Biochemist: The target is an HTH hxlR-type domain-containing protein from candidate division MSBL1, possibly a single domain of it: MNEDKVVSAMDNLLCRKWTLRLLMNLQANSPRRFNEISNDLSGISSKTLSKRLKTLKAKSIIKRKSYSEIPPRVEYSLTEKGEKLIKSFDDVMKWAENWM

The starting design is an antibody Fv: VH: EVQLQQSGPELVQPGASVKISCKTSGYPFIMLLIHWVKQSHGKSLEWIGGILAILGLSSYKQSFKDKATLTVDKSSSTAYMELNSLTSEDSAVYYCATNDMDYWGQGTLVTVSA VL: DILLTQSPAILSVSPGERVSFSCRASQSVEEQLHWFQQRINGSPRLLIEYADELVSGIPSRFSGSGSGTDFTLTINSVESEDIADYYCQQSEVSPRTFGSGTKLEIK

How does it sit, numbering each chain sequentially?

Structural biologist: Every structure and binding outcome here comes from computation rather than experiment. Heavy-chain L52 and L57 cover the target's N-terminal stretch, while heavy-chain I30, M31 and I54 meet target A96, M93 and V92. Target D11 is held by heavy-chain L33 and H35 and light-chain R96. Light-chain D52 pairs with target K47 and K51.

Biochemist: What comes of the first trial, light-chain Q32E/E92Q?

Structural biologist: Predicted affinity hardly moves, so the start remains the working design. Light-chain E32 turns a glancing contact with target R16 into a salt bridge, while light-chain 92 grazes target N12 either way.

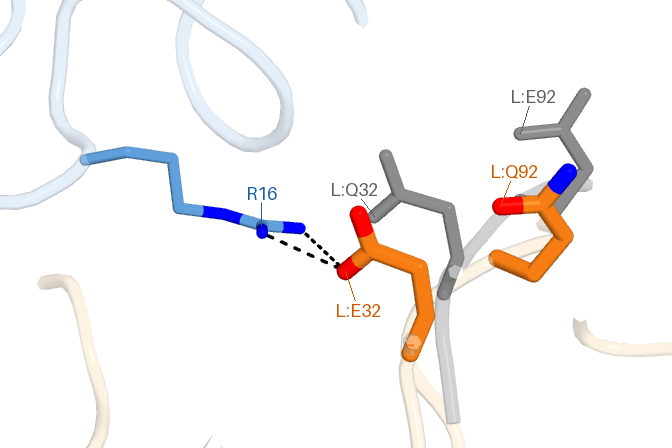
Light-chain Q32E/E92Q beside target R16, with old side chains gray, new ones orange and target residues blue. These views use one predicted model apiece and draw its polar contacts as dashes; a bond that most other predictions lack is treated as absent in the text.

Biochemist: And heavy-chain L33F/H35R?

Structural biologist: The pair is predicted to impair binding and is dropped. The leucine rested on target D11 and C15, and the histidine hydrogen-bonded to D11. Larger residues may crowd this spot, but no reliable pose emerges to show it.

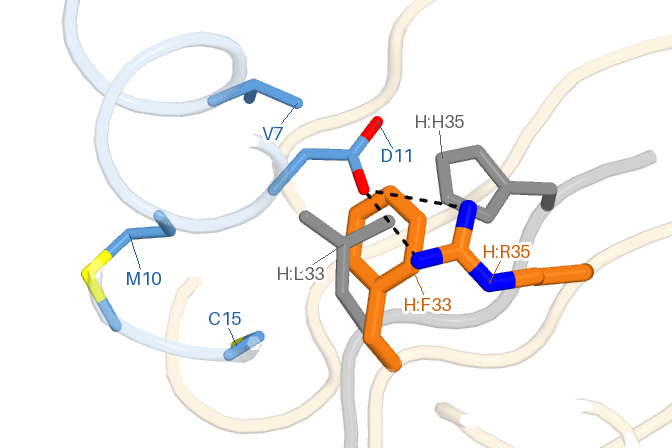
Heavy-chain L33F/H35R near target V7, M10, D11 and C15.

Biochemist: Heavy-chain I30L/L55F with light-chain Q32E?

Structural biologist: It performs about the same in silico and is not kept. Heavy-chain 30 trades target A96 for W95, the phenylalanine finds no lasting partner, and the glutamate again bridges to target R16.

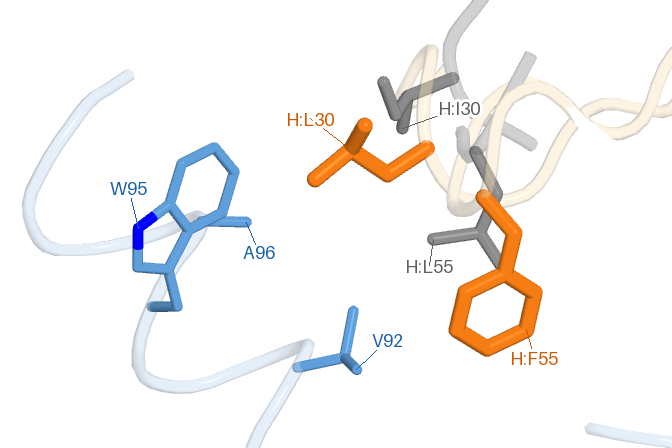
Heavy-chain I30L/L55F with target V92, W95 and A96.

Biochemist: What about heavy-chain L57K with light-chain S94T?

Structural biologist: That is expected to hurt, so the working design stands. The leucine lay against target M1, E3 and V6, whereas the serine only brushed target S8. Lysine may suit that partly hydrophobic patch poorly, though the new pose is uncertain.

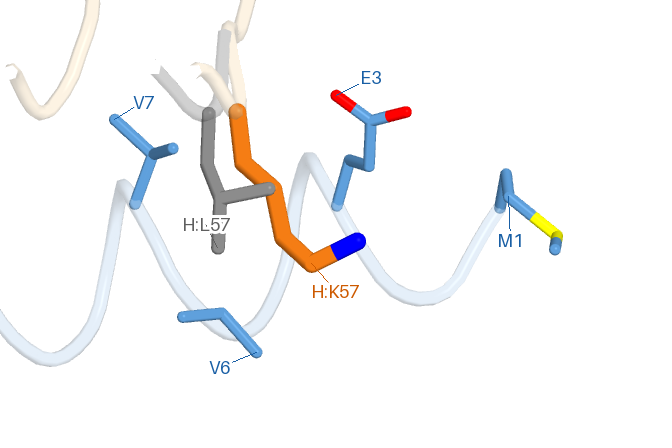
Heavy-chain L57K near target M1, E3, V6 and V7.

Biochemist: Heavy-chain L55F with light-chain Q32E/V93I?

Structural biologist: Predicted binding stays level, and nothing carries forward. The phenylalanine now reaches target V92 and the glutamate pairs with target R16, without evident benefit. Light-chain 93 has no steady contact before or after.

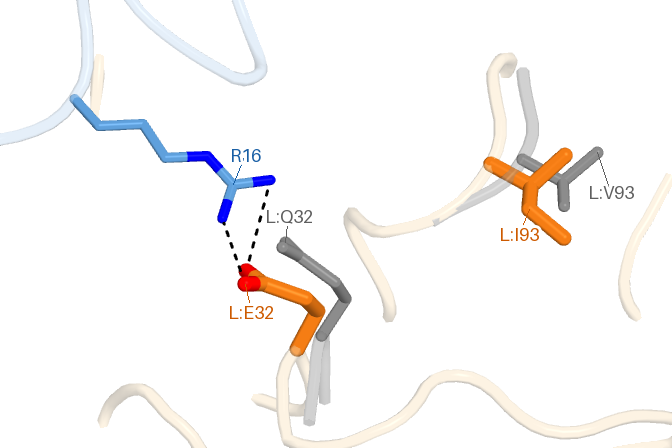
Light-chain Q32E/V93I with target R16.

Biochemist: How does light-chain E31L/Q32E/S91D fare?

Structural biologist: Predicted affinity rises, making this the working design. Three marginal light-chain positions engage: L31 leans on target K47, E32 bridges to target R16, K51 and R52, and D91 adds a salt bridge and backbone hydrogen bond to R16. Nearby, light-chain E30 gains a bridge to target K51, while light-chain D52 loses its bridge to K47. The acids plausibly complement this basic patch, although no substitution is isolated.

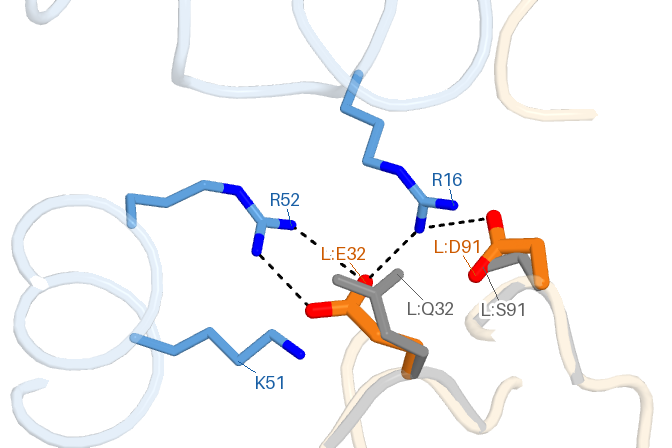
Light-chain Q32E/S91D with target R16, K51 and R52, the old binder laid onto the new pose.

Biochemist: From there, heavy-chain I30L/N99H with light-chain D91S?

Structural biologist: It underperforms in silico and is set aside. Heavy-chain 30 stays on target W95, and the histidine settles against target C15. The serine hydrogen-bonds to target R16 but gives up the salt bridge, and light-chain R96 now sits close to that same positive charge. Poorer charge balance is a plausible cause.

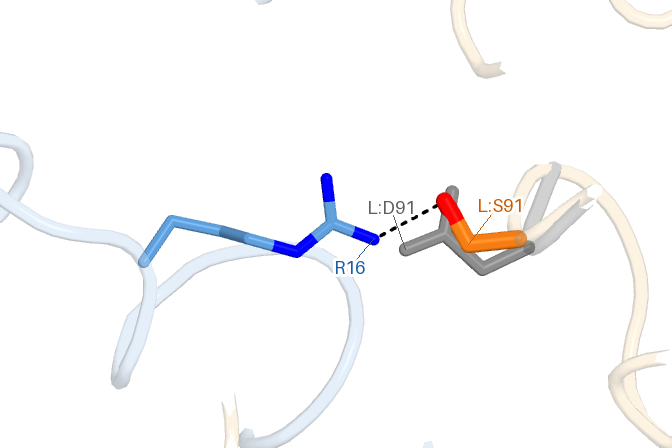
Light-chain D91S beside target R16, the old binder laid onto the new pose.

Biochemist: Heavy-chain M31A/L57F/D100Q?

Structural biologist: Little change is predicted, and the working design stays. The alanine lets go of target M93, the phenylalanine keeps the leucine's partners, and the glutamine shifts a hydrogen bond from the backbone of target K17 to that of C15. Heavy-chain K65 also loses its bridge to target D4.

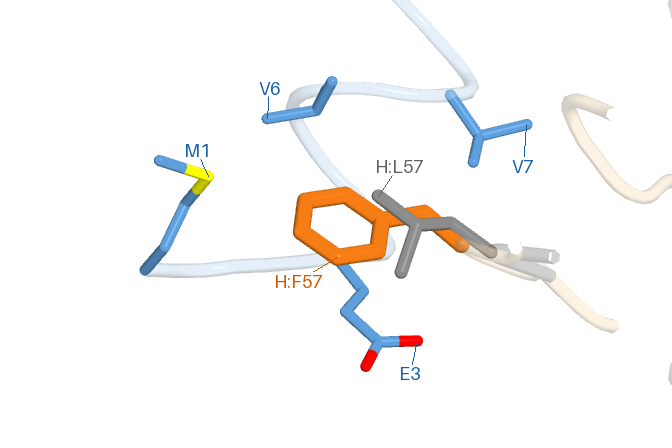
Heavy-chain L57F near target M1, E3, V6 and V7.

Biochemist: And heavy-chain L57F with light-chain Y50P/R96K?

Structural biologist: This is predicted to improve binding, and all three are kept. The phenylalanine covers the same patch, and the lysine preserves the bridge to target D11. Proline surrenders the tyrosine's contacts with target K17, W18 and R52, retaining only T48. Meanwhile light-chain E49 and E53 gain polar contacts with target K17, so the smaller residue may let its neighbors settle in.

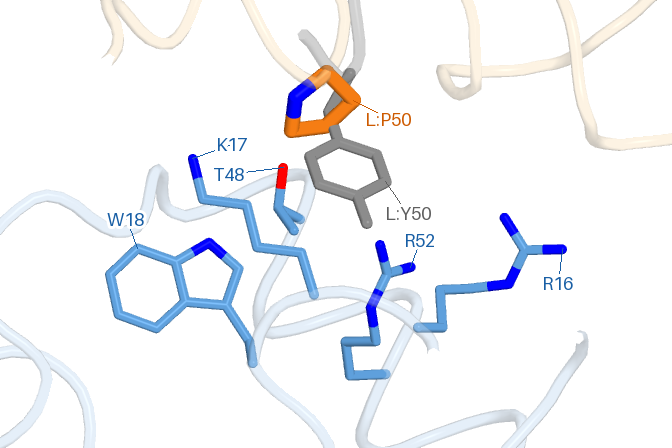
Light-chain Y50P with target R16, K17, W18, T48 and R52.

Biochemist: Heavy-chain G50N/L52M with light-chain D52K?

Structural biologist: Predicted affinity falls sharply, and the set is dropped. The glycine lay near target V7, the leucine on M10 and the aspartate near S45. Without a dependable pose, I can only suspect crowding at the helix or repulsion from the basic patch.

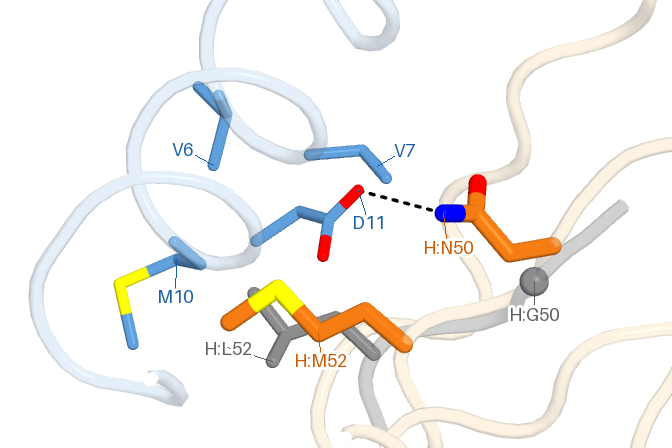
Heavy-chain G50N/L52M near target V6, V7, M10 and D11.

Biochemist: What of heavy-chain L33D/F57L?

Structural biologist: It is expected to hurt badly and is discarded. The complex cannot be placed confidently. Leucine served at heavy-chain 57 earlier, so suspicion falls on the aspartate, which replaces packing against target D11 and C15 with an acid beside an acid.

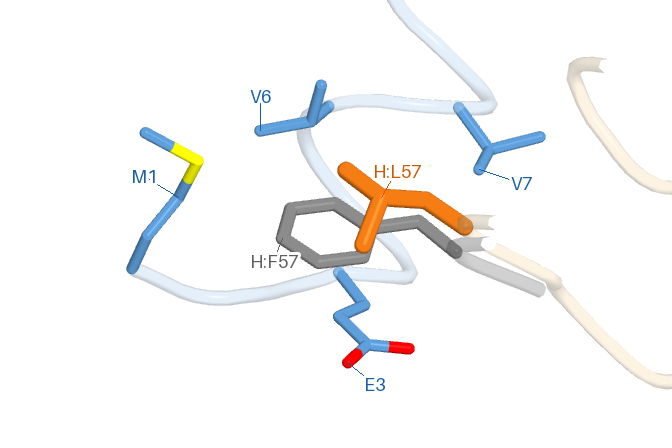
Heavy-chain F57L near target M1, E3, V6 and V7.

Biochemist: Heavy-chain S58V with light-chain E30S/D91T?

Structural biologist: Predicted affinity falls, so none is kept. The valine retains the backbone hydrogen bond to target E3. However, light-chain 30 and 32 lose their bridges to target K51, and light-chain 91 loses its bridge to R16. Heavy-chain D100 and light-chain E49 pick up target R16, apparently without compensating.

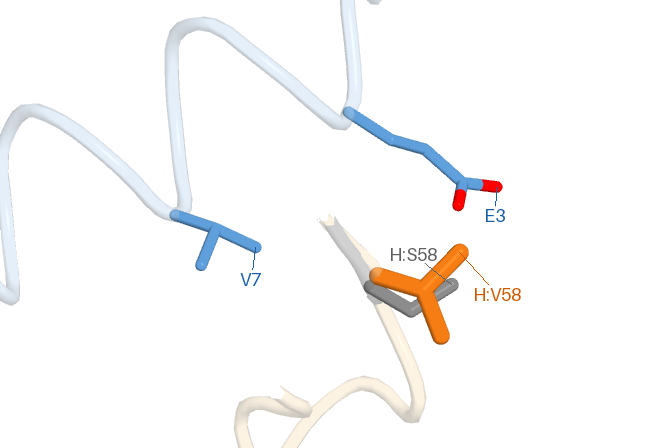
Heavy-chain S58V beside target E3 and V7.

Biochemist: Heavy-chain I30L/M31A by themselves?

Structural biologist: Together they outperform the working design in silico and are adopted. Heavy-chain 30 moves from target V92 and W95 to W95 and A96. The alanine keeps only target M93, where methionine also touched F89 and V92. The pair may fit this helix more comfortably, but the contacts alone do not explain the gain.

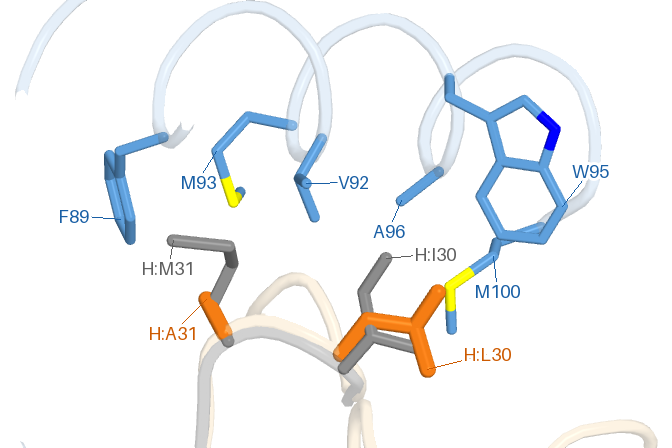
Heavy-chain I30L/M31A with target F89, V92, M93, W95 and A96.

Biochemist: Heavy-chain L55F with light-chain L31E/E32Q?

Structural biologist: That is predicted to impair binding severely and is rejected. The phenylalanine has no stable partner, and light-chain 31 still touches target K47. The glutamine forfeits the salt bridges to target R16, K51 and R52, probably the main cost.

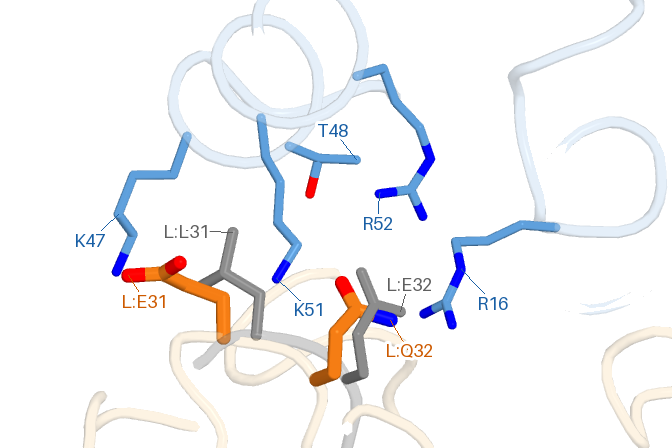
Light-chain L31E/E32Q with target R16, K47, T48, K51 and R52.

Biochemist: Light-chain E92Q/V93I?

Structural biologist: It underperforms in silico, leaving the working design unchanged. Light-chain 93 stays out of steady contact, but light-chain E92 now bridges to target K51, and glutamine offers only a hydrogen bond. In the first trial it had no bridge to lose, which may explain the difference.

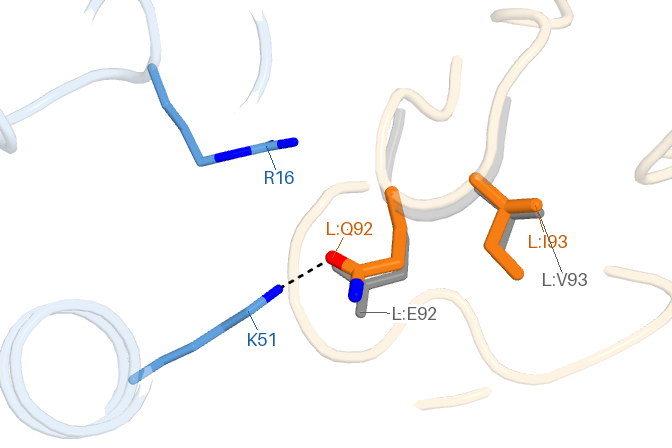
Light-chain E92Q/V93I with target R16 and K51.

Biochemist: Heavy-chain F57I with light-chain E32W?

Structural biologist: Predicted affinity falls steeply, and both are dropped. The isoleucine trades target M1 for V7. Tryptophan lies against target R16 but cannot replace the glutamate's salt bridges, and light-chain E92 also loses its bridge to K51. Lost charge pairing again looks likely.

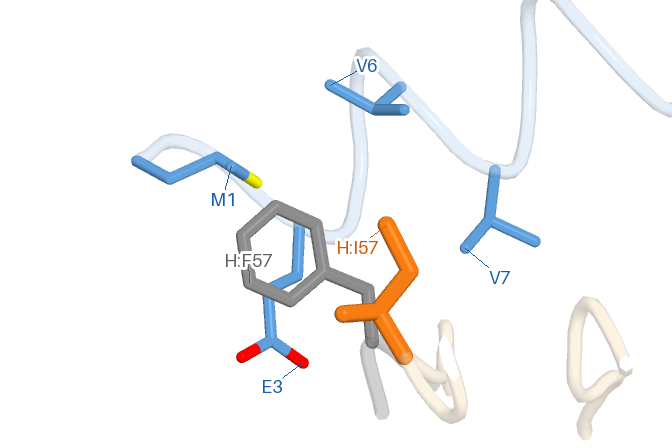
Heavy-chain F57I near target M1, E3, V6 and V7.

Biochemist: Heavy-chain A53P with light-chain V93I?

Structural biologist: The pair is expected to help and is carried forward. Neither position steadily touches the target, before or after. Elsewhere, heavy-chain L32 and N99 gain contacts with target C15, while light-chain E53 loses its bridge to target K17. The effect seems indirect, perhaps through proline stiffening its loop.

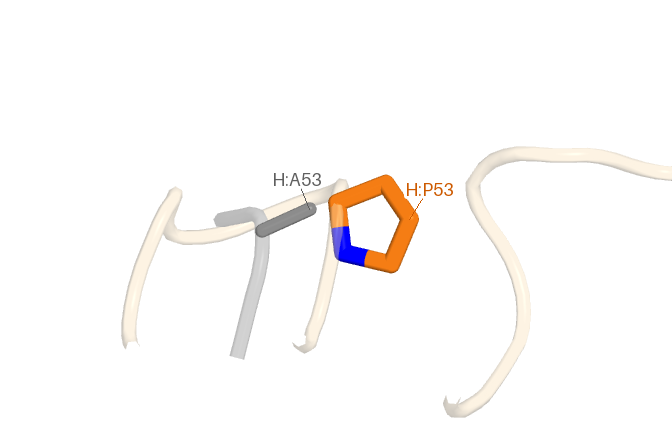
Heavy-chain A53P, with no target residue close enough to draw.

Biochemist: Which design comes out best overall?

Structural biologist: This last one, which far outperforms the start in silico. It carries heavy-chain I30L/M31A/A53P/L57F and light-chain E31L/Q32E/Y50P/S91D/V93I/R96K: VH: EVQLQQSGPELVQPGASVKISCKTSGYPFLALLIHWVKQSHGKSLEWIGGILPILGFSSYKQSFKDKATLTVDKSSSTAYMELNSLTSEDSAVYYCATNDMDYWGQGTLVTVSA VL: DILLTQSPAILSVSPGERVSFSCRASQSVELELHWFQQRINGSPRLLIEPADELVSGIPSRFSGSGSGTDFTLTINSVESEDIADYYCQQDEISPKTFGSGTKLEIK

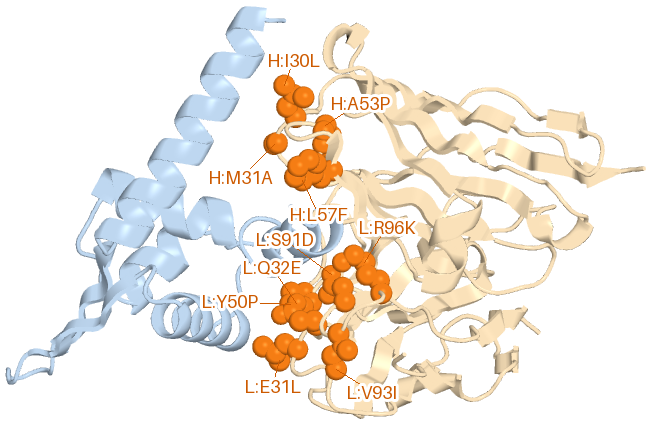
The final complex, with the target pale blue, the binder pale orange and side chains that differ from the start as orange spheres.

Biochemist: So what does this target want from a binder?

Structural biologist: The predictions favor a cluster of acids at light-chain 30, 32, 91 and 92, facing target R16, K51 and R52. Light-chain E32 seems to matter once it reaches all three, since trials where it bridges to R16 alone change little. Around target D11, they favor a positive charge at light-chain 96 and leucine at heavy-chain 33.

They also favor hydrophobic residues at heavy-chain 52 and 57 against the target's N-terminal helix, and at heavy-chain 30, 31 and 54 against its C-terminal helix, where alanine suffices at 31. Prolines at heavy-chain 53 and light-chain 50 accompany predicted gains. With the caveat that every substitution comes in combination, the predictions argue against neutralizing the acidic cluster, putting charge at heavy-chain 33 or 57, reversing it at light-chain 52, or adding bulk beside target V7 and D11.